An antibody Fv against a Mesorhizobium GFA family protein

The starting design is an antibody Fv seated on a largely helical surface of a GFA family protein from Mesorhizobium. All three heavy-chain CDR loops touch the target, supported by the first and third light-chain loops. Structures and outcomes alike are computed, with prediction rather than experiment judging each variant.

Target sequence: MAHDPIDTLGKATRHNMLVKAECSCGNVRYCRSADLMMVYGGGLDPLKLKFDCSRCKPQITITLLEVHPEHLPKRLMVHKPMKGPDGKIHWTTERFRG

Starting design: VH: QVQLQESGPGLVKPSETLSLTCTVSGFSIDDYLLHWVRQAPGKGLEWLGVIINEEKNHYNTPFTSRLTISVDTSKNQFSLKLSSVTAADTAVYYCARMEQKYFDHWGQGTLVTVSS VL: EIVLTQSPDFQSVTPKEKVTITCRASQSVVYNLHWYQQKPDQSPKLLIKHATTLESGIPSRFSGSGSGTDFTLTINSLEAEDAATYYCQQFENFRATFGQGTKLEIK

The predicted pose of the binder on its target:
Amino acid sequence: MAHDPIDTLGKATRHNMLVKAECSCGNVRYCRSADLMMVYGGGLDPLKLKFDCSRCKPQITITLLEVHPEHLPKRLMVHKPMKGPDGKIHWTTERFRG
Amino acid sequence: QVQLQESGPGLVKPSETLSLTCTVSGFSIDDYLLHWVRQAPGKGLEWLGVIINEEKNHYNTPFTSRLTISVDTSKNQFSLKLSSVTAADTAVYYCARMEQKYFDHWGQGTLVTVSS
Amino acid sequence: EIVLTQSPDFQSVTPKEKVTITCRASQSVVYNLHWYQQKPDQSPKLLIKHATTLESGIPSRFSGSGSGTDFTLTINSLEAEDAATYYCQQFENFRATFGQGTKLEIK
């Protein structure tokens, strides 16, 4: 059956999707939808997430990806957000294992 | 308004399967992680498990062989099955909604008694 | 598994006194430690989220502090209605645990 549009982090998590953020300068970041959900809430549209490029402030393109190992970089690193006591989002990096 | 309500038989015989349903309203079941938590009479809260997606579930270690948690999005329902029950499984069972790692809404709880 | 150990297990307290309850985690949860109040025959009610943030509708006499492994719930001027059992909770690596609970009674 056809599935509903994946327009929330909760739905993206249900479908085990990655969120890819790509800066026009070529800088790329991958996040697990579940990790984003735990910080931003499950009702947020993943395409409305705001990312900053550390090298510049260009247009950021956000894409949802299904996890297919043959279509992802070997030894993929993902960025994981964490809300600190100051209410600001801090990021760490770890190896993607699926 | 956000609501969660547990339902199911209040009495289950030893060795049988305890089966409960949590019906939710006021929010999209797809947007939150839903958990089962139980509390034996006079005891503390015990986490049972969560369903992440169709490929991943996380169950508390003592329950991994007996517990199944499932979701039916079309019915706004979240279910628990616990097999081979004993008197030690007598408890109030809660479903709970998780927002950003904390439980912001709980069902009212349902007492399940395991007795011959 | 991250074990949460609360102290004390039980406390009998006079109204208007300050009460502190501690929760120690076996591993760092950074700030992701949450507190609940449960009165007899009721569901748990969220008090404090992310160690220090008061949930909407909760009286300001409740506060939380700590990070990492050591956390404290404080009730600055205890009222009779605060007689309840209090739990801390964490959720790391998609597994939740609760502290064993702290029961407060009013003298």

Numbering is sequential along each chain. The prefixes H: and L: mark the binder's heavy and light chains, and residues without a prefix belong to the target.

The target's R14 hydrogen bonds to the backbone of H:I29, H:Y32 and H:I52 and forms a salt bridge with H:D30. Its M38 lies among H:L33, H:Q100, H:K101 and L:F91. Each variant is built on and compared with the working design, the best so far.

The first variant, H:N53L in CDR-H2, scores far below the starting design. The asparagine hydrogen bonds to the backbone of T13 and rests against R14. Leucine is similar in size but has no polar group. The variant yields no reliable pose, so the drop cannot be traced to a particular contact.

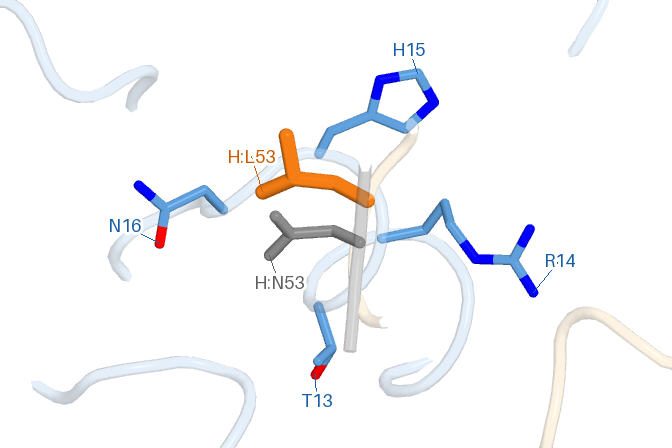
H:N53L beside target T13, R14, H15 and N16, with the old side chain gray, the new one orange and target residues blue. Dashes in these pictures mark polar contacts in a single prediction; the text counts only contacts that most of the models share.

Together, H:Y32R in CDR-H1 and H:K56F in CDR-H2 are predicted to weaken binding. Beforehand, H:Y32 bonds to R14 through its main chain, and H:K56 bonds to the backbone of G98. Phenylalanine cannot make that second bond, but the new pose is uncertain and neither edit can be blamed alone.

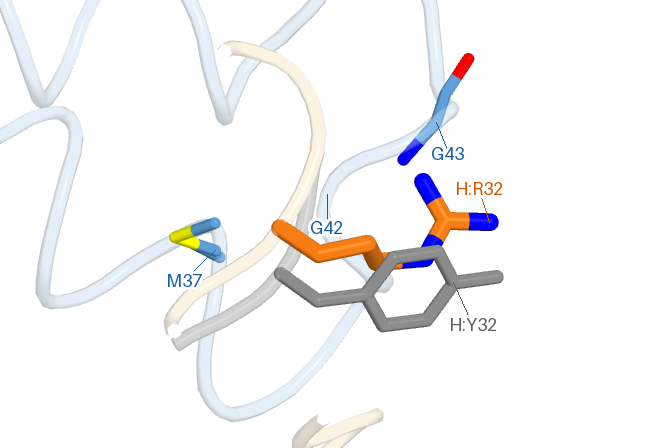
H:Y32R with target M37, G42 and G43.

H:I52L in CDR-H2 is predicted to stabilize the complex and enters the working design. The backbone hydrogen bond to R14 survives, and leucine adds packing against T13. Moving the side-chain branch one carbon outward probably lets the same nonpolar bulk fit this helix more closely.

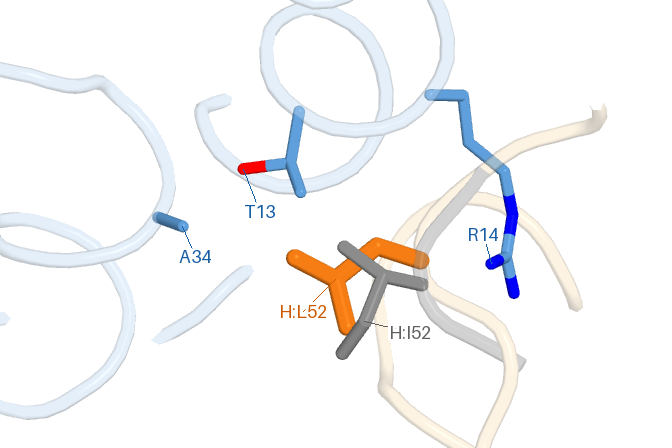
H:I52L with target T13, R14 and A34.

L:F91W in CDR-L3 scores below the working design. Phenylalanine sits against M38, whereas tryptophan only grazes it, although H:M98 now packs there. The larger ring appears to fit poorly in the cluster around this target methionine.

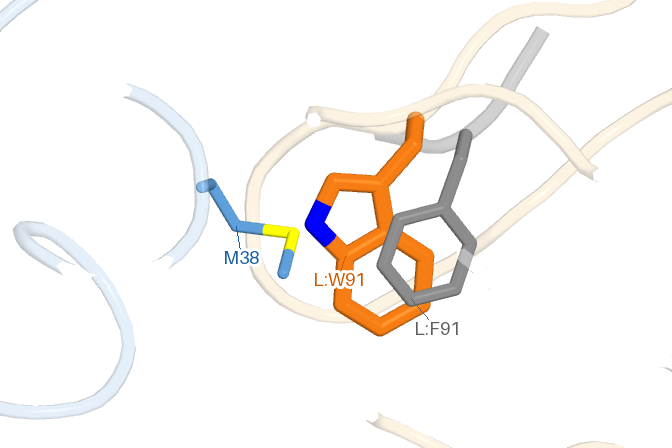
L:F91W beside target M38.

The pair H:S28E and L:F94K is predicted to destabilize the complex. In CDR-H1, the serine has no lasting contact and the glutamate merely brushes K11. In CDR-L3, lysine exchanges the ring's packing on A34 for a salt bridge to D35. An ion pair that competes with water may not repay lost nonpolar contact, though the two edits are not tested separately.

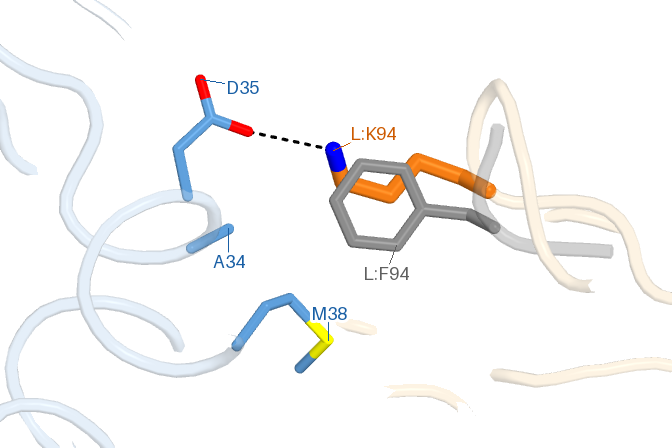
L:F94K with target A34, D35 and M38.

Combining H:E99K in CDR-H3 with L:F94M also scores below the working design. The glutamate's faint touch on G41 and the phenylalanine's packing on A34 disappear, and neither replacement finds a steady partner. H:N53 and H:K56 also lose their bonds to the target backbone. Both pairs that remove L:F94 fare worse, suggesting, without proving, that its ring matters.

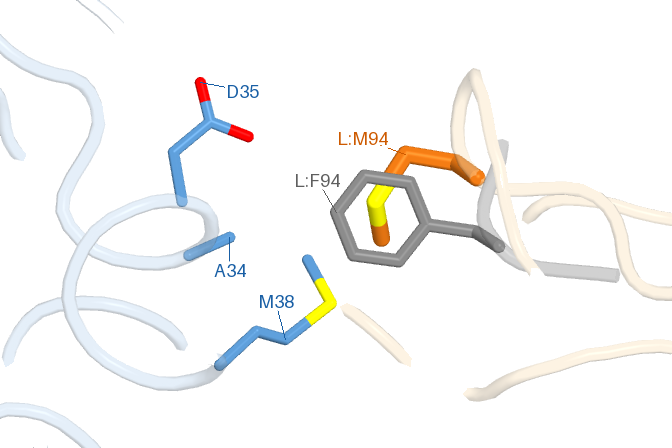
L:F94M with target A34, D35 and M38.

H:Q100K in CDR-H3 is predicted to strengthen binding and is carried forward. Glutamine lies against M38 and V39 and hydrogen bonds to the V39 backbone. Lysine gives up that bond but extends the packing to Y40. Its long aliphatic stem may suit the end of this helix better than an amide does.

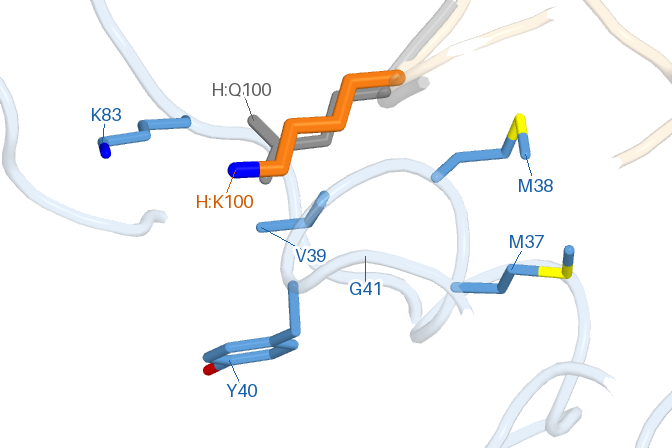
H:Q100K with target M37 through G41 and K83.

H:N53Y scores about level with the working design and is not kept. Tyrosine loses the bond to T13, stays against R14, and adds packing and a hydrogen bond with N16, while H:K56 lets go of G98. Gains and losses plausibly cancel. The T13 bond thus seems replaceable, and its absence alone would not explain the result with leucine.

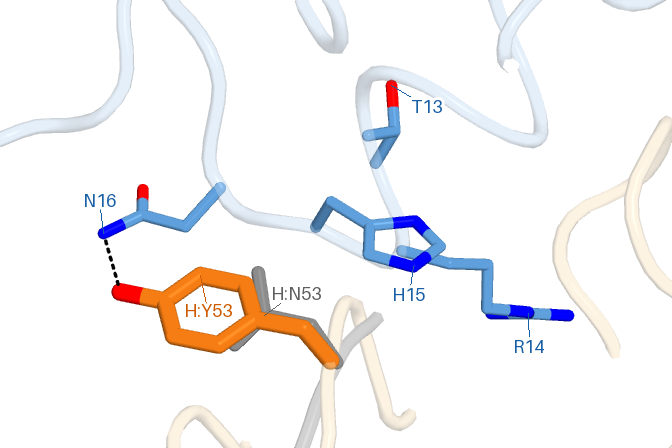
H:N53Y with target T13, R14, H15 and N16.

With H:D30E in CDR-H1, predicted binding is essentially unchanged, and aspartate stays. The longer acid still leans on K11 but no longer pairs with R14, and H:K100 picks up contact with G41. Either the salt bridge contributes little or the new packing offsets its loss.

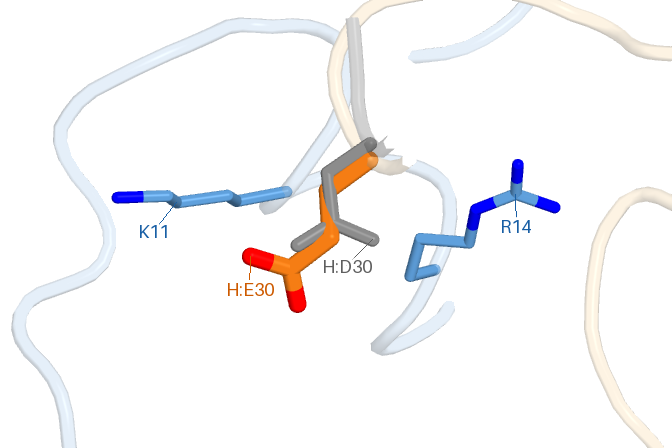
H:D30E with target K11 and R14.

H:I51L in CDR-H2 makes no clear difference to predicted stability and is left out. Isoleucine scarcely reaches R14, while leucine packs against it. One more contact may add little to an arginine that is already well surrounded.

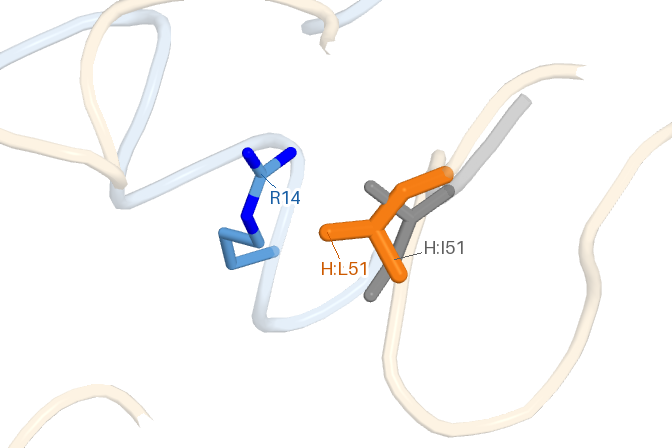
H:I51L beside target R14.

H:L33Q in CDR-H1 is predicted to weaken binding. Leucine covers both M37 and M38, whereas glutamine keeps M37, leaves M38 and hydrogen bonds to R14. Elsewhere, H:D30 bonds to K11, H:K56 bonds to N16 and H:K100 meets G41, while H:D31 parts from G42. The added polar contacts apparently cannot replace a hydrophobic side chain across the two methionines.

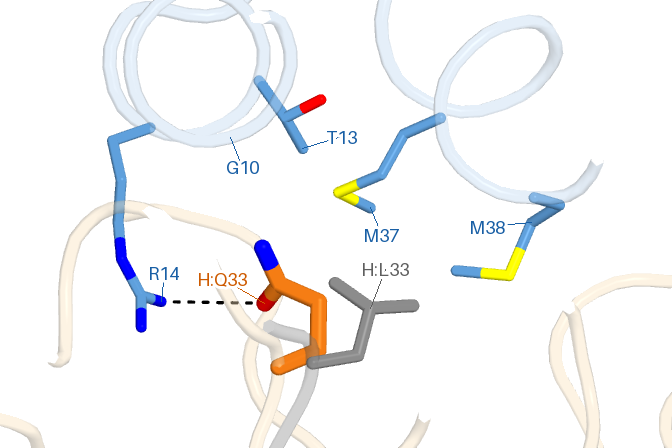
H:L33Q with target G10, T13, R14, M37 and M38.

H:N53T scores on a par with the working design, which keeps its asparagine. Threonine lacks the bond to T13 but touches N16 as well as R14, and H:D30 loses its packing on K11. Both tolerated replacements at this position carry a hydroxyl, so some polarity may matter more here than size.

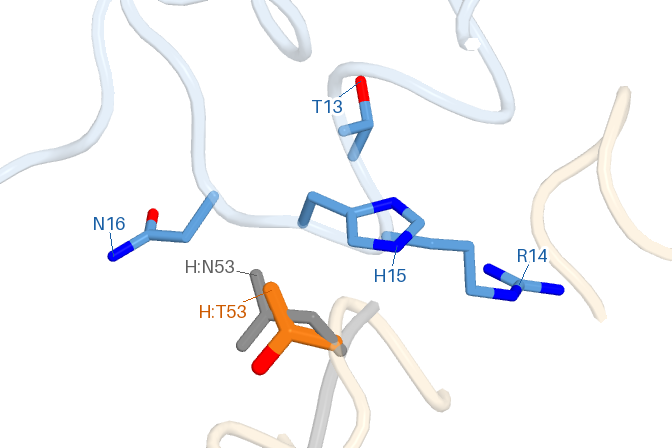
H:N53T with target T13, R14, H15 and N16.

H:D31Y in CDR-H1 leaves predicted binding about where it is and is not adopted. Aspartate hydrogen bonds to T8 and lies against G42 and G43, while tyrosine packs against T8 and G43 without the bond. H:K100 gains contact with G41 and L:N93 bonds to K80, but the salt bridge from H:D30 to R14 opens. The exchange appears roughly even.

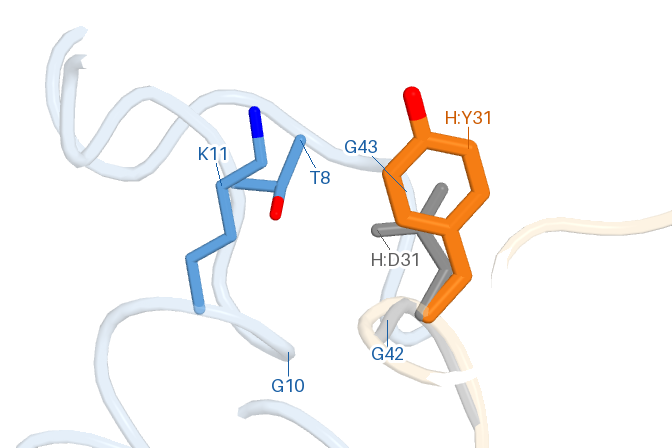
H:D31Y with target T8, G10, K11, G42 and G43.

H:L52G is predicted to destabilize the complex. Glycine loses both the packing on T13 and the backbone bond to R14, which it now hardly touches. H:D31 leaves G42 and G43, and H:N53 releases T13, while new hydrogen bonds link H:D30 to K11 and H:E54 to R14 and H15. Such widespread rearrangement suggests that leucine helps position the loops as well as filling space.

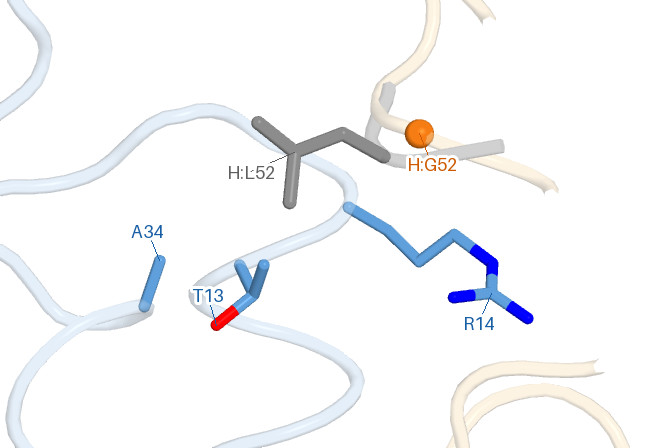
H:L52G with target T13, R14 and A34.

The variant carrying H:D31T and H:E55F scores above the working design and replaces it. Threonine preserves the hydrogen bond to T8 and packs against T8 and G42 instead of G42 and G43. In CDR-H2, where glutamate has no stable contact, phenylalanine settles against N16 and P69. H:N53 also gains packing and a bond with N16, and H:D30 trades its salt bridge for a main-chain bond with K11. Aromatic rings often pack well on proline, which may help here, but the gain belongs to the pair.

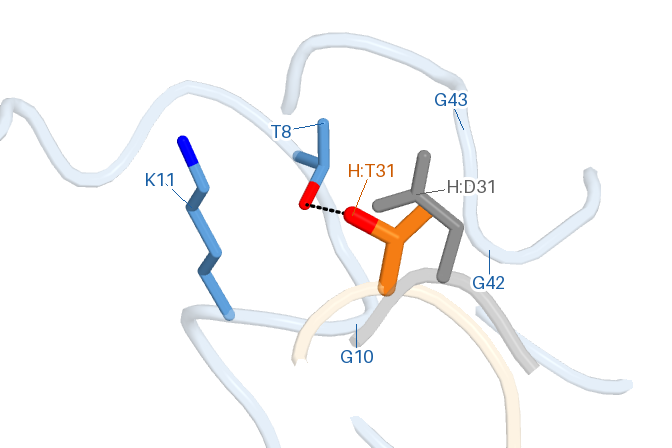
H:D31T with target T8, G10, K11, G42 and G43.

L:V30I in CDR-L1 scores about the same as the working design, so valine remains. Both side chains rest on M82, and the extra carbon finds no new partner.

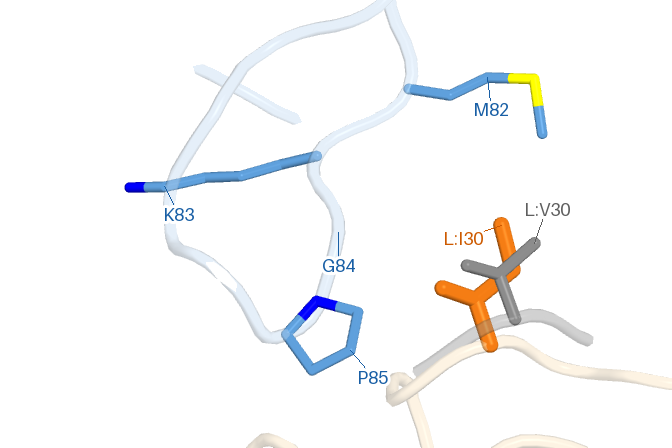
L:V30I with target M82, K83, G84 and P85.

The best design overall carries H:D31T, H:I52L, H:E55F and H:Q100K. It scores far above the starting design, and its interface is predicted with confidence.

Final design: VH: QVQLQESGPGLVKPSETLSLTCTVSGFSIDTYLLHWVRQAPGKGLEWLGVILNEFKNHYNTPFTSRLTISVDTSKNQFSLKLSSVTAADTAVYYCARMEKKYFDHWGQGTLVTVSS VL: EIVLTQSPDFQSVTPKEKVTITCRASQSVVYNLHWYQQKPDQSPKLLIKHATTLESGIPSRFSGSGSGTDFTLTINSLEAEDAATYYCQQFENFRATFGQGTKLEIK

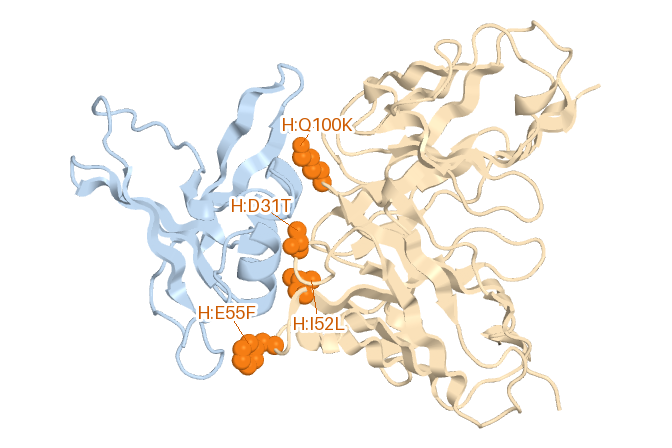
The whole final complex, with the target pale blue, the binder pale orange and the side chains that differ from the start as orange spheres.

The predictions favor a binder that surrounds the target's R14 and M38 in different ways. R14 takes backbone hydrogen bonds from H:I29, H:Y32, H:I51 and H:L52, with leucine preferred to isoleucine or glycine at the last of these, while the salt bridge from H:D30 appears dispensable. The helix bearing M38 favors nonpolar contact from H:L33, L:F91, probably L:F94, and the long stem of H:K100. Toward the edges, the favored combination is a small polar H:T31 at T8 with an aromatic H:F55 against N16 and P69. H:N53 can give way to tyrosine or threonine, but leucine is strongly disfavored there. The predictions also argue against enlarging L:F91 to tryptophan, removing the side chain of H:L52, or trading hydrophobic packing on the methionine-bearing helix for polar contacts.